Engineer: The target is a DUF559 domain-containing protein from Sphingomonadales: MAKVDDVLLDRAKRMRREPTPAEAMLWRQLRGRQISGVKFTRQCVIGPYIADFAARDAKLVIEVDGDTHSDQARDDSRTDWLERQGYRVIRFSNADIMSGMDGVWLVISAALGKESAQ

The starting design is a 75-residue minibinder: MSREEKRRIAETLYRLYAEALERLEGFIRESQRRARASGSRDEIARLGRSIRMAQRFVGTARGQMRRAEERLAAL

Predicted structure:
Amino acid sequence: MAKVDDVLLDRAKRMRREPTPAEAMLWRQLRGRQISGVKFTRQCVIGPYIADFAARDAKLVIEVDGDTHSDQARDDSRTDWLERQGYRVIRFSNADIMSGMDGVWLVISAALGKESAQ
Amino acid sequence: MSREEKRRIAETLYRLYAEALERLEGFIRESQRRARASGSRDEIARLGRSIRMAQRFVGTARGQMRRAEERLAAL
Repeated sequence: MAKVDDVLLDRAKRMRREPTPAEAMLWRQLRGRQISGVKFTRQCVIGPYIADFAARDAKLVIEVDGDTHSDQARDDSRTDWLERQGYRVIRFSNADIMSGMDGVWLVISAALGKESAQ
Repeated sequence: MSREEKRRIAETLYRLYAEALERLEGFIRESQRRARASGSRDEIARLGRSIRMAQRFVGTARGQMRRAEERLAAL
């Protein structure tokens, strides 16, 4: 019961929140298969969670940690569940995105680099 | 989820993080060389920010590789 309540609360919060400037900026870079030809989906449903961005085929989740009220234990539980399904989870702050997009691109590209190679 | 499925998933995650780590370490080395050779303060600053972010994710990847190892050991 407590796990289900936490999951539902997390889902409701994400569904009601408008995209931040950082999320919009990152989406502009991810959409249209711009990174390694990989399709990303914004607000992607994976099991009981809604990921900020995900590439289902590459099993990569990208989260934007933009606020100061993040519950670390809840974030760890979410990450653990996703990893047990085979998803990699990488997190960026708003500052990473707003002032370090070249590095963000690099990190995402490095994570994706072997999905097309033998 | 079966023991075999759990093993396969953890092994795959370990491998994928290790590959990403190797690429990031290569990028860091190359970017350091480019920054030393650059005459552009703006380029040096951009490379520095990218290097620091990549170094942080190298730490993240190493941590996640340890978690995958722990999951394998527990099976």

Where do they meet?

Analyst: Two binder helices cover a target strand, Arg88 to Phe92, and the neighboring helices. The target offers a hydrophobic patch around Ile90, Phe92 and Val107, with acidic Asp80, Glu83 and Asp96 nearby. All structures and binding effects here are computed, not measured.

Engineer: What happens with binder phenylalanine 27 to histidine and phenylalanine 57 to tyrosine?

Analyst: Phe27 rests on target Leu106, and Phe57 on Ile90 and Val107. Predicted affinity rises sharply, making this variant the baseline. His27 keeps the Leu106 contact, while Tyr57 adds packing against target Phe92 and a hydrogen bond to the Arg91 backbone. Those additions may help, though neither substitution is isolated.

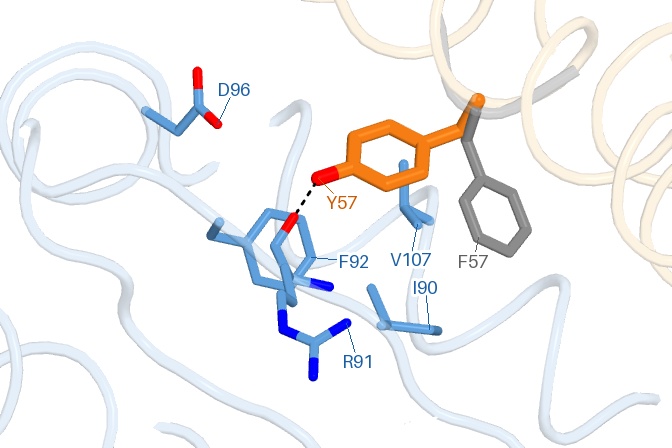
Phenylalanine 57 to tyrosine, with the old side chain gray, the new one orange, and target Ile90, Arg91, Phe92 and Val107 blue. Only one of the repeated predictions is pictured each time, with dashes for its possible hydrogen bonds; the description keeps to bonds found in a majority of the models.

Engineer: And histidine 27 back to phenylalanine, with methionine 53 to isoleucine?

Analyst: His27 touches target Leu106, and Met53 spans Phe92, Asp96, Gly100, Gly103 and Val104. The prediction hardly moves, so the baseline stays. The shorter Ile53 loses Phe92 and Val104, perhaps offset by gains such as Phe27 reaching target Ala110.

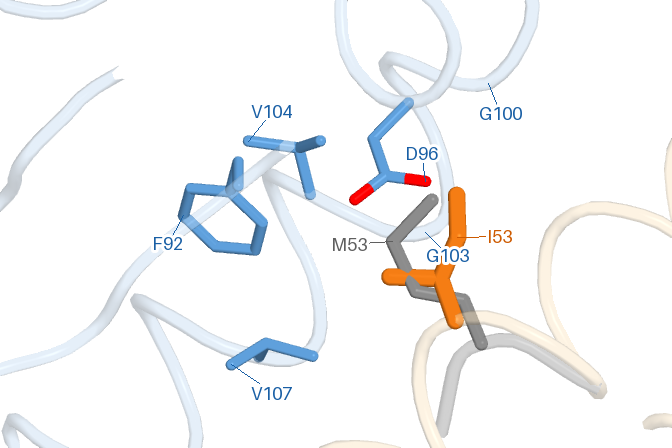
Methionine 53 to isoleucine, beside target Phe92, Gly100, Gly103 and Val104.

Engineer: What about leucine 13 to alanine and tyrosine 57 to phenylalanine?

Analyst: Leu13 lies against target Glu83 and Gly86, while Tyr57 covers the hydrophobic patch and bonds to Arg91. The calculation strongly disfavors this variant and finds no reliable bound arrangement. Losing leucine's bulk and tyrosine's hydroxyl together may loosen both helices' hold.

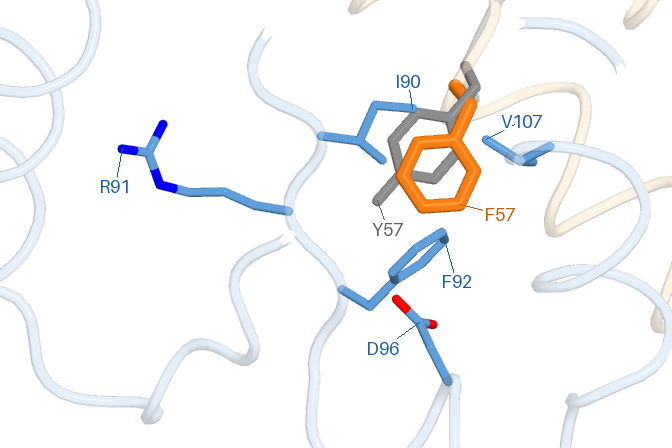
Tyrosine 57 to phenylalanine, overlaid on the baseline pose near target Ile90, Arg91 and Phe92.

Engineer: How do histidine 27 to tryptophan and tyrosine 57 to isoleucine fare?

Analyst: His27 meets target Leu106, and Tyr57 meets Ile90, Arg91, Phe92 and Val107. Predicted affinity falls steeply. Trp27 still touches Leu106, but Ile57 retains only Val107, suggesting that a short, branched side chain cannot reach the strand as the ring does.

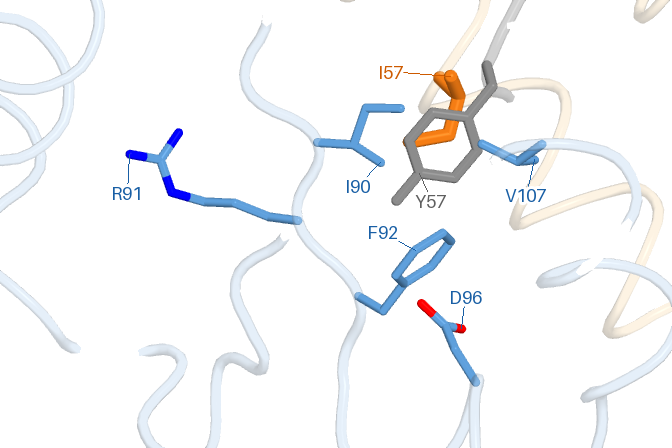
Tyrosine 57 to isoleucine, with target Ile90, Phe92 and Val107.

Engineer: Suppose we change leucine 16 to phenylalanine and tyrosine 17 to phenylalanine?

Analyst: Both original residues lean on target Arg88, and Tyr17 hydrogen-bonds to Glu83. The variant comes out far behind in the prediction. Phe16 adds target Ala111, but Phe17 only grazes Val89. Binder Gln64 loses its bond to Val89, and binder Arg71 its salt bridge to Asp80, so the pair may disturb how the helices sit.

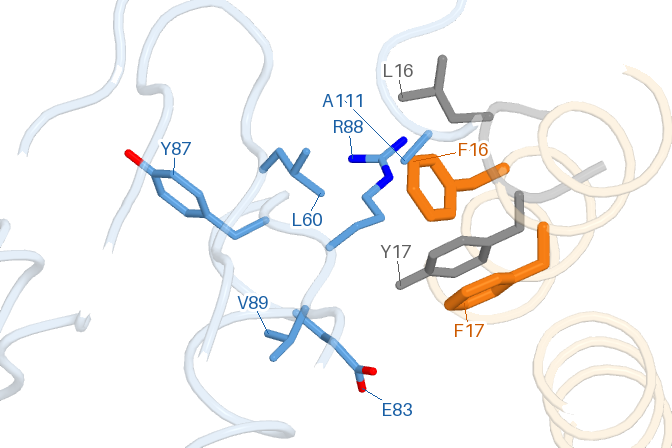
Leucine 16 and tyrosine 17 to phenylalanine, near target Glu83, Arg88, Val89 and Ala111.

Engineer: What of arginine 56 to asparagine with tyrosine 57 to aspartate?

Analyst: Arg56 forms a salt bridge with target Asp96, beside Tyr57 on the hydrophobic patch. This pair is heavily disfavored by the calculation, and its placement is uncertain. Removing a charge pair while putting a carboxylate against nonpolar surface is a plausible cause.

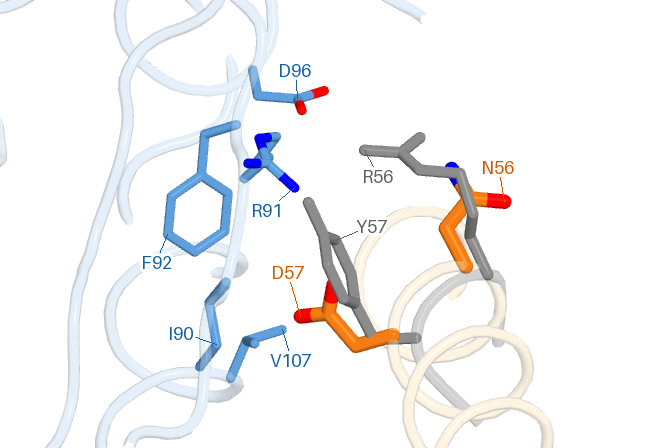
Arginine 56 to asparagine and tyrosine 57 to aspartate, overlaid on the baseline pose near target Ile90, Phe92 and Asp96.

Engineer: And tyrosine 17 to alanine with alanine 45 to arginine?

Analyst: Tyr17 contacts target Glu83 and Arg88, whereas Ala45 has no lasting partner on the target. This variant comes out ahead in the prediction and becomes the baseline. Ala17 only brushes Arg88, and Arg45 makes no consistent contact. Binder Leu13 and Gln64 now pack against Arg88, and Tyr57 against Arg91. Removing the ring may let other residues settle closer, though Arg45 could also contribute.

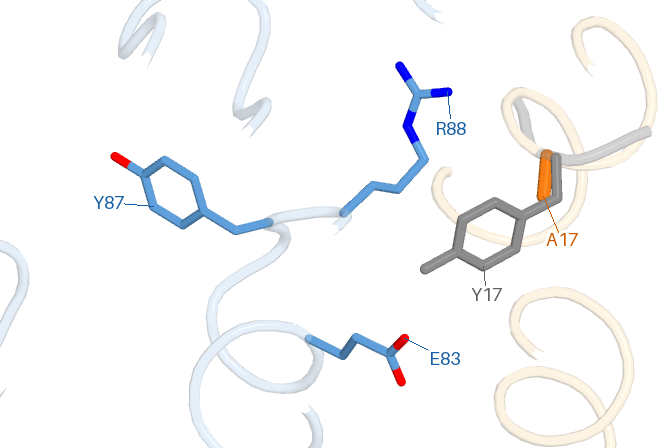
Tyrosine 17 to alanine, beside target Glu83, Tyr87 and Arg88.

Engineer: From there, what do methionine 53 to isoleucine and tyrosine 57 to phenylalanine do?

Analyst: Met53 and Tyr57 share target Phe92 and extend to Val104 and Arg91, respectively. Predicted affinity is about level, and the baseline stands. Ile53 gives up Val104, and Phe57 keeps just Ile90 and Val107. The hydroxyl seems dispensable here, which cautions against blaming its removal alone when it accompanies Ala13.

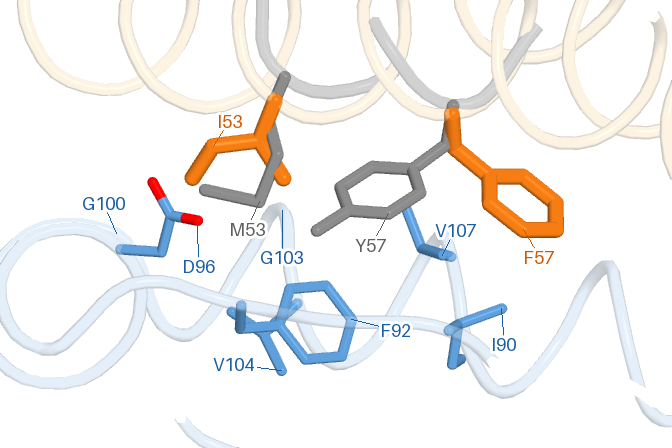
Methionine 53 to isoleucine and tyrosine 57 to phenylalanine, with target Ile90, Phe92, Val104 and Val107.

Engineer: How about leucine 13 to lysine and leucine 24 to valine?

Analyst: Leu13 touches target Glu83 and Arg88, and Leu24 touches Val107 and Ala110. The calculation shows no real preference, so neither substitution is kept. Lys13 preserves both contacts, probably through its hydrocarbon stem. Val24 loses Val107 and binder Tyr57 loses Arg91 and Phe92, but binder Ala20 gains target Ala111, possibly compensating.

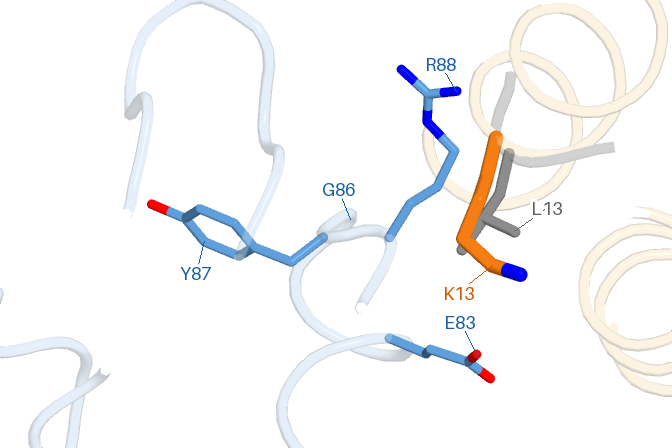
Leucine 13 to lysine, near target Glu83, Gly86 and Arg88.

Engineer: What follows from glycine 26 to glutamate and histidine 27 to tyrosine?

Analyst: Gly26 has no regular target contact, and His27 sits on Leu106. The prediction is roughly a tie, leaving the baseline in place. Glu26 finds no stable partner, and Tyr27 stays on Leu106, which appears to accept different rings. Binder Arg49 loses its bond to target Ser99 without evident cost.

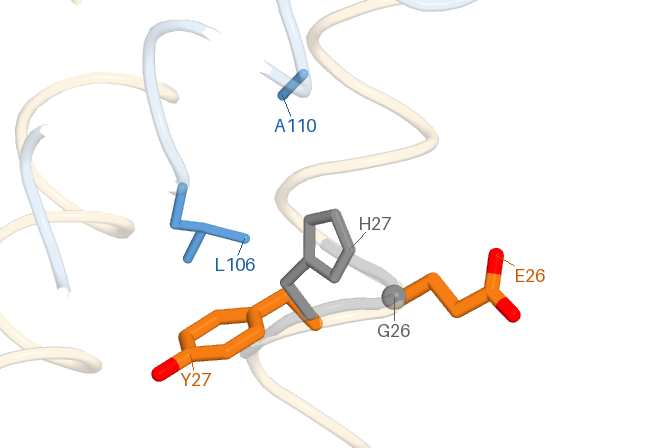
Glycine 26 to glutamate and histidine 27 to tyrosine, with target Leu106 and Ala110.

Engineer: And leucine 16 to alanine with tyrosine 57 to arginine?

Analyst: Leu16 rests against target Arg88, and Tyr57 against Ile90 through Phe92 and Val107. Predicted affinity falls a long way, and no dependable pose emerges. Alanine probably sacrifices packing, while arginine would bring charge into the hydrophobic patch.

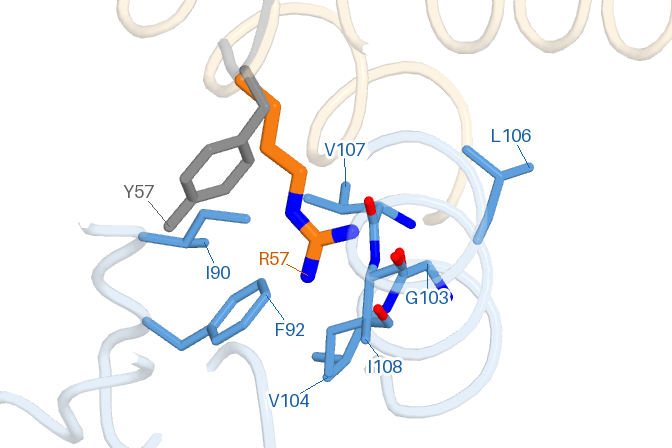
Tyrosine 57 to arginine, overlaid on the baseline pose near target Ile90, Phe92 and Val107.

Engineer: What about arginine 49 to valine and tyrosine 57 to tryptophan?

Analyst: Both original residues hydrogen-bond to target backbone, Arg49 at Ser99 and Tyr57 at Arg91. The variant comes out far behind in the prediction, with no trustworthy placement. Other variants lose either bond without a penalty, so tryptophan's bulk is a reasonable suspect, though the effects cannot be separated.

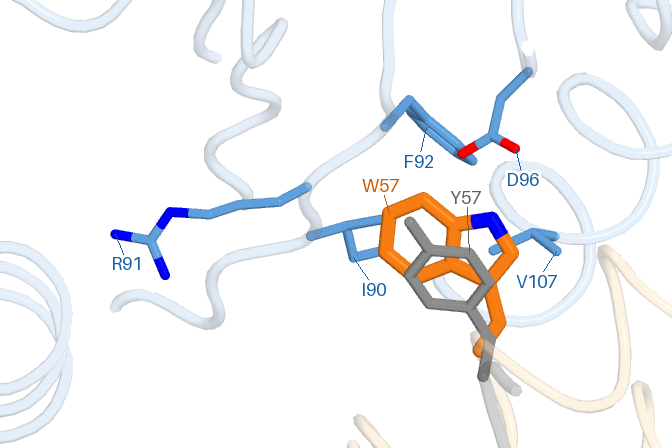
Tyrosine 57 to tryptophan, overlaid on the baseline pose near target Ile90, Arg91 and Phe92.

Engineer: Suppose we take leucine 16 to glutamate and methionine 53 to isoleucine?

Analyst: Leu16 contacts target Arg88, and Met53 the surface around Gly100 and Gly103. Predicted affinity is essentially unchanged, and the baseline remains. Glu16 adds a salt bridge to Arg88, and Ile53 retains methionine's partners. Binder Tyr57 loses Arg91 and Phe92, so gains and losses may cancel.

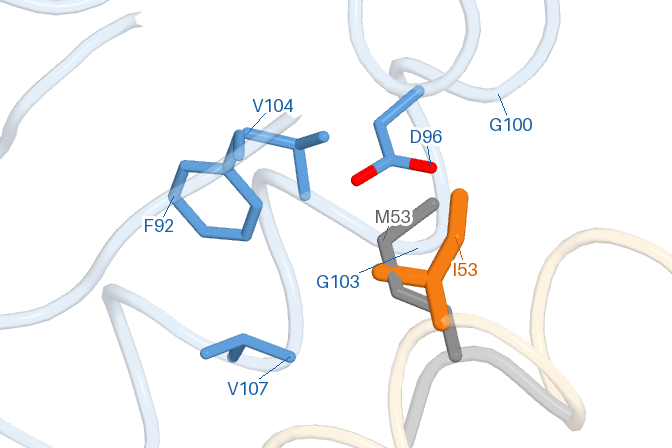
Methionine 53 to isoleucine, among target Phe92, Asp96, Gly103 and Val104.

Engineer: How do glutamine 64 to aspartate and arginine 71 to tyrosine compare?

Analyst: Gln64 touches target Arg88 and bonds to the Val89 backbone. Arg71 forms salt bridges with Asp80 and Glu83, despite target Arg84 nearby. The calculation strongly disfavors the variant. Asp64 loses the backbone bond and sits near Glu83, while Tyr71 replaces the salt bridges with hydrogen bonds. Both changes likely suit this acidic region less well.

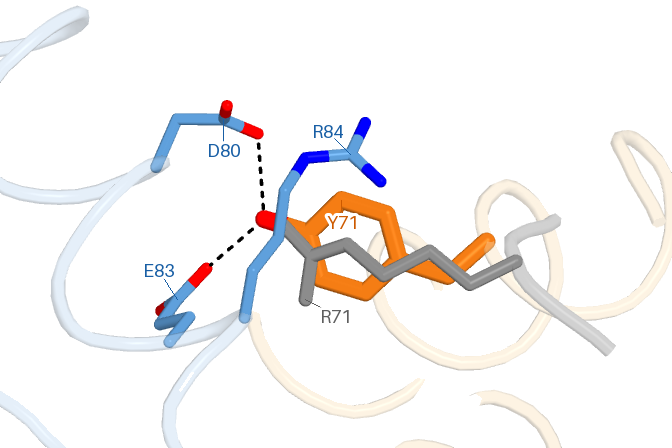
Arginine 71 to tyrosine, beside target Asp80, Glu83 and Arg84.

Engineer: And methionine 53 to tryptophan with arginine 71 to glutamate?

Analyst: Met53 covers the target around Gly103, and Arg71 pairs with Asp80 and Glu83. There is a large fall in predicted affinity. Glu71 bridges to target Arg84 instead, apparently a poor trade. Trp53 keeps methionine's partners, but its bulk may explain why binder Leu24, Arg49 and Tyr57 shed contacts.

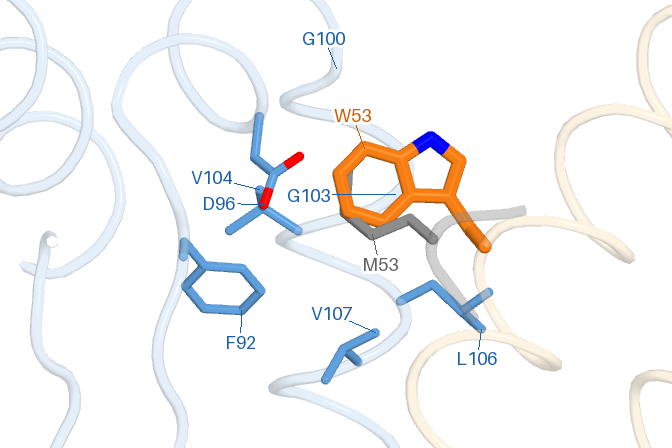
Methionine 53 to tryptophan, with target Phe92, Gly100, Gly103 and Val107.

Engineer: What happens with methionine 53 to histidine and glutamine 64 to aspartate?

Analyst: Met53 lies against target Phe92 and the helix beside it, and Gln64 holds the strand at Val89. In the prediction this variant comes out far behind. Its pose is too uncertain for contacts to explain why, but histidine may be too polar here, and aspartate may repel target Glu83.

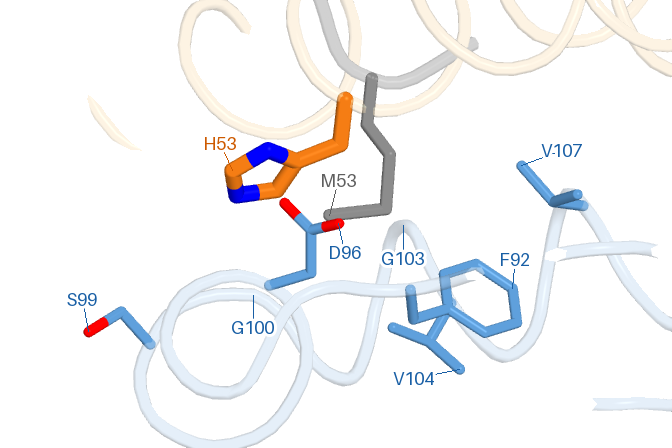
Methionine 53 to histidine, overlaid on the baseline pose near target Phe92, Asp96 and Gly103.

Engineer: Which design is best overall?

Analyst: The baseline carrying Ala17, His27, Arg45 and Tyr57, which comes out far ahead of the start in the prediction and has a confidently modeled interface: MSREEKRRIAETLYRLAAEALERLEGHIRESQRRARASGSRDEIRRLGRSIRMAQRYVGTARGQMRRAEERLAAL

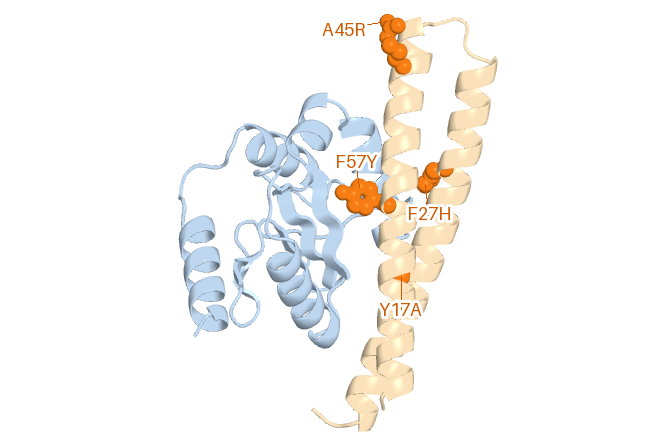
The whole final complex, with the target pale blue, the binder pale orange, and side chains that differ from the start as orange spheres.

Engineer: So what does this target want from a binder?

Analyst: The predictions favor a medium-sized aromatic at binder position 57, over target Ile90 and Val107. Tyrosine can also bond to the strand, though phenylalanine serves in one setting. Beside it, position 53 suits methionine or isoleucine, against the surface that target Gly100 and Gly103 leave open. Around that core, the favored design pairs binder Gln64 with the Val89 backbone, Arg56 with Asp96, Arg67 with Glu83, and Arg71 with Asp80 and Glu83.

On the binder's first helix, the predictions favor enough length at 13 and 16 to reach target Arg88, accommodate a small residue at 17, and tolerate several rings at 27. Because the substitutions come in pairs, individual blame is tentative. The disfavored variants suggest avoiding charged, branched aliphatic or oversized side chains at 57, tryptophan or histidine at 53, alanine at 13 or 16, phenylalanines together at 16 and 17, and acidic residues at 64 or 71.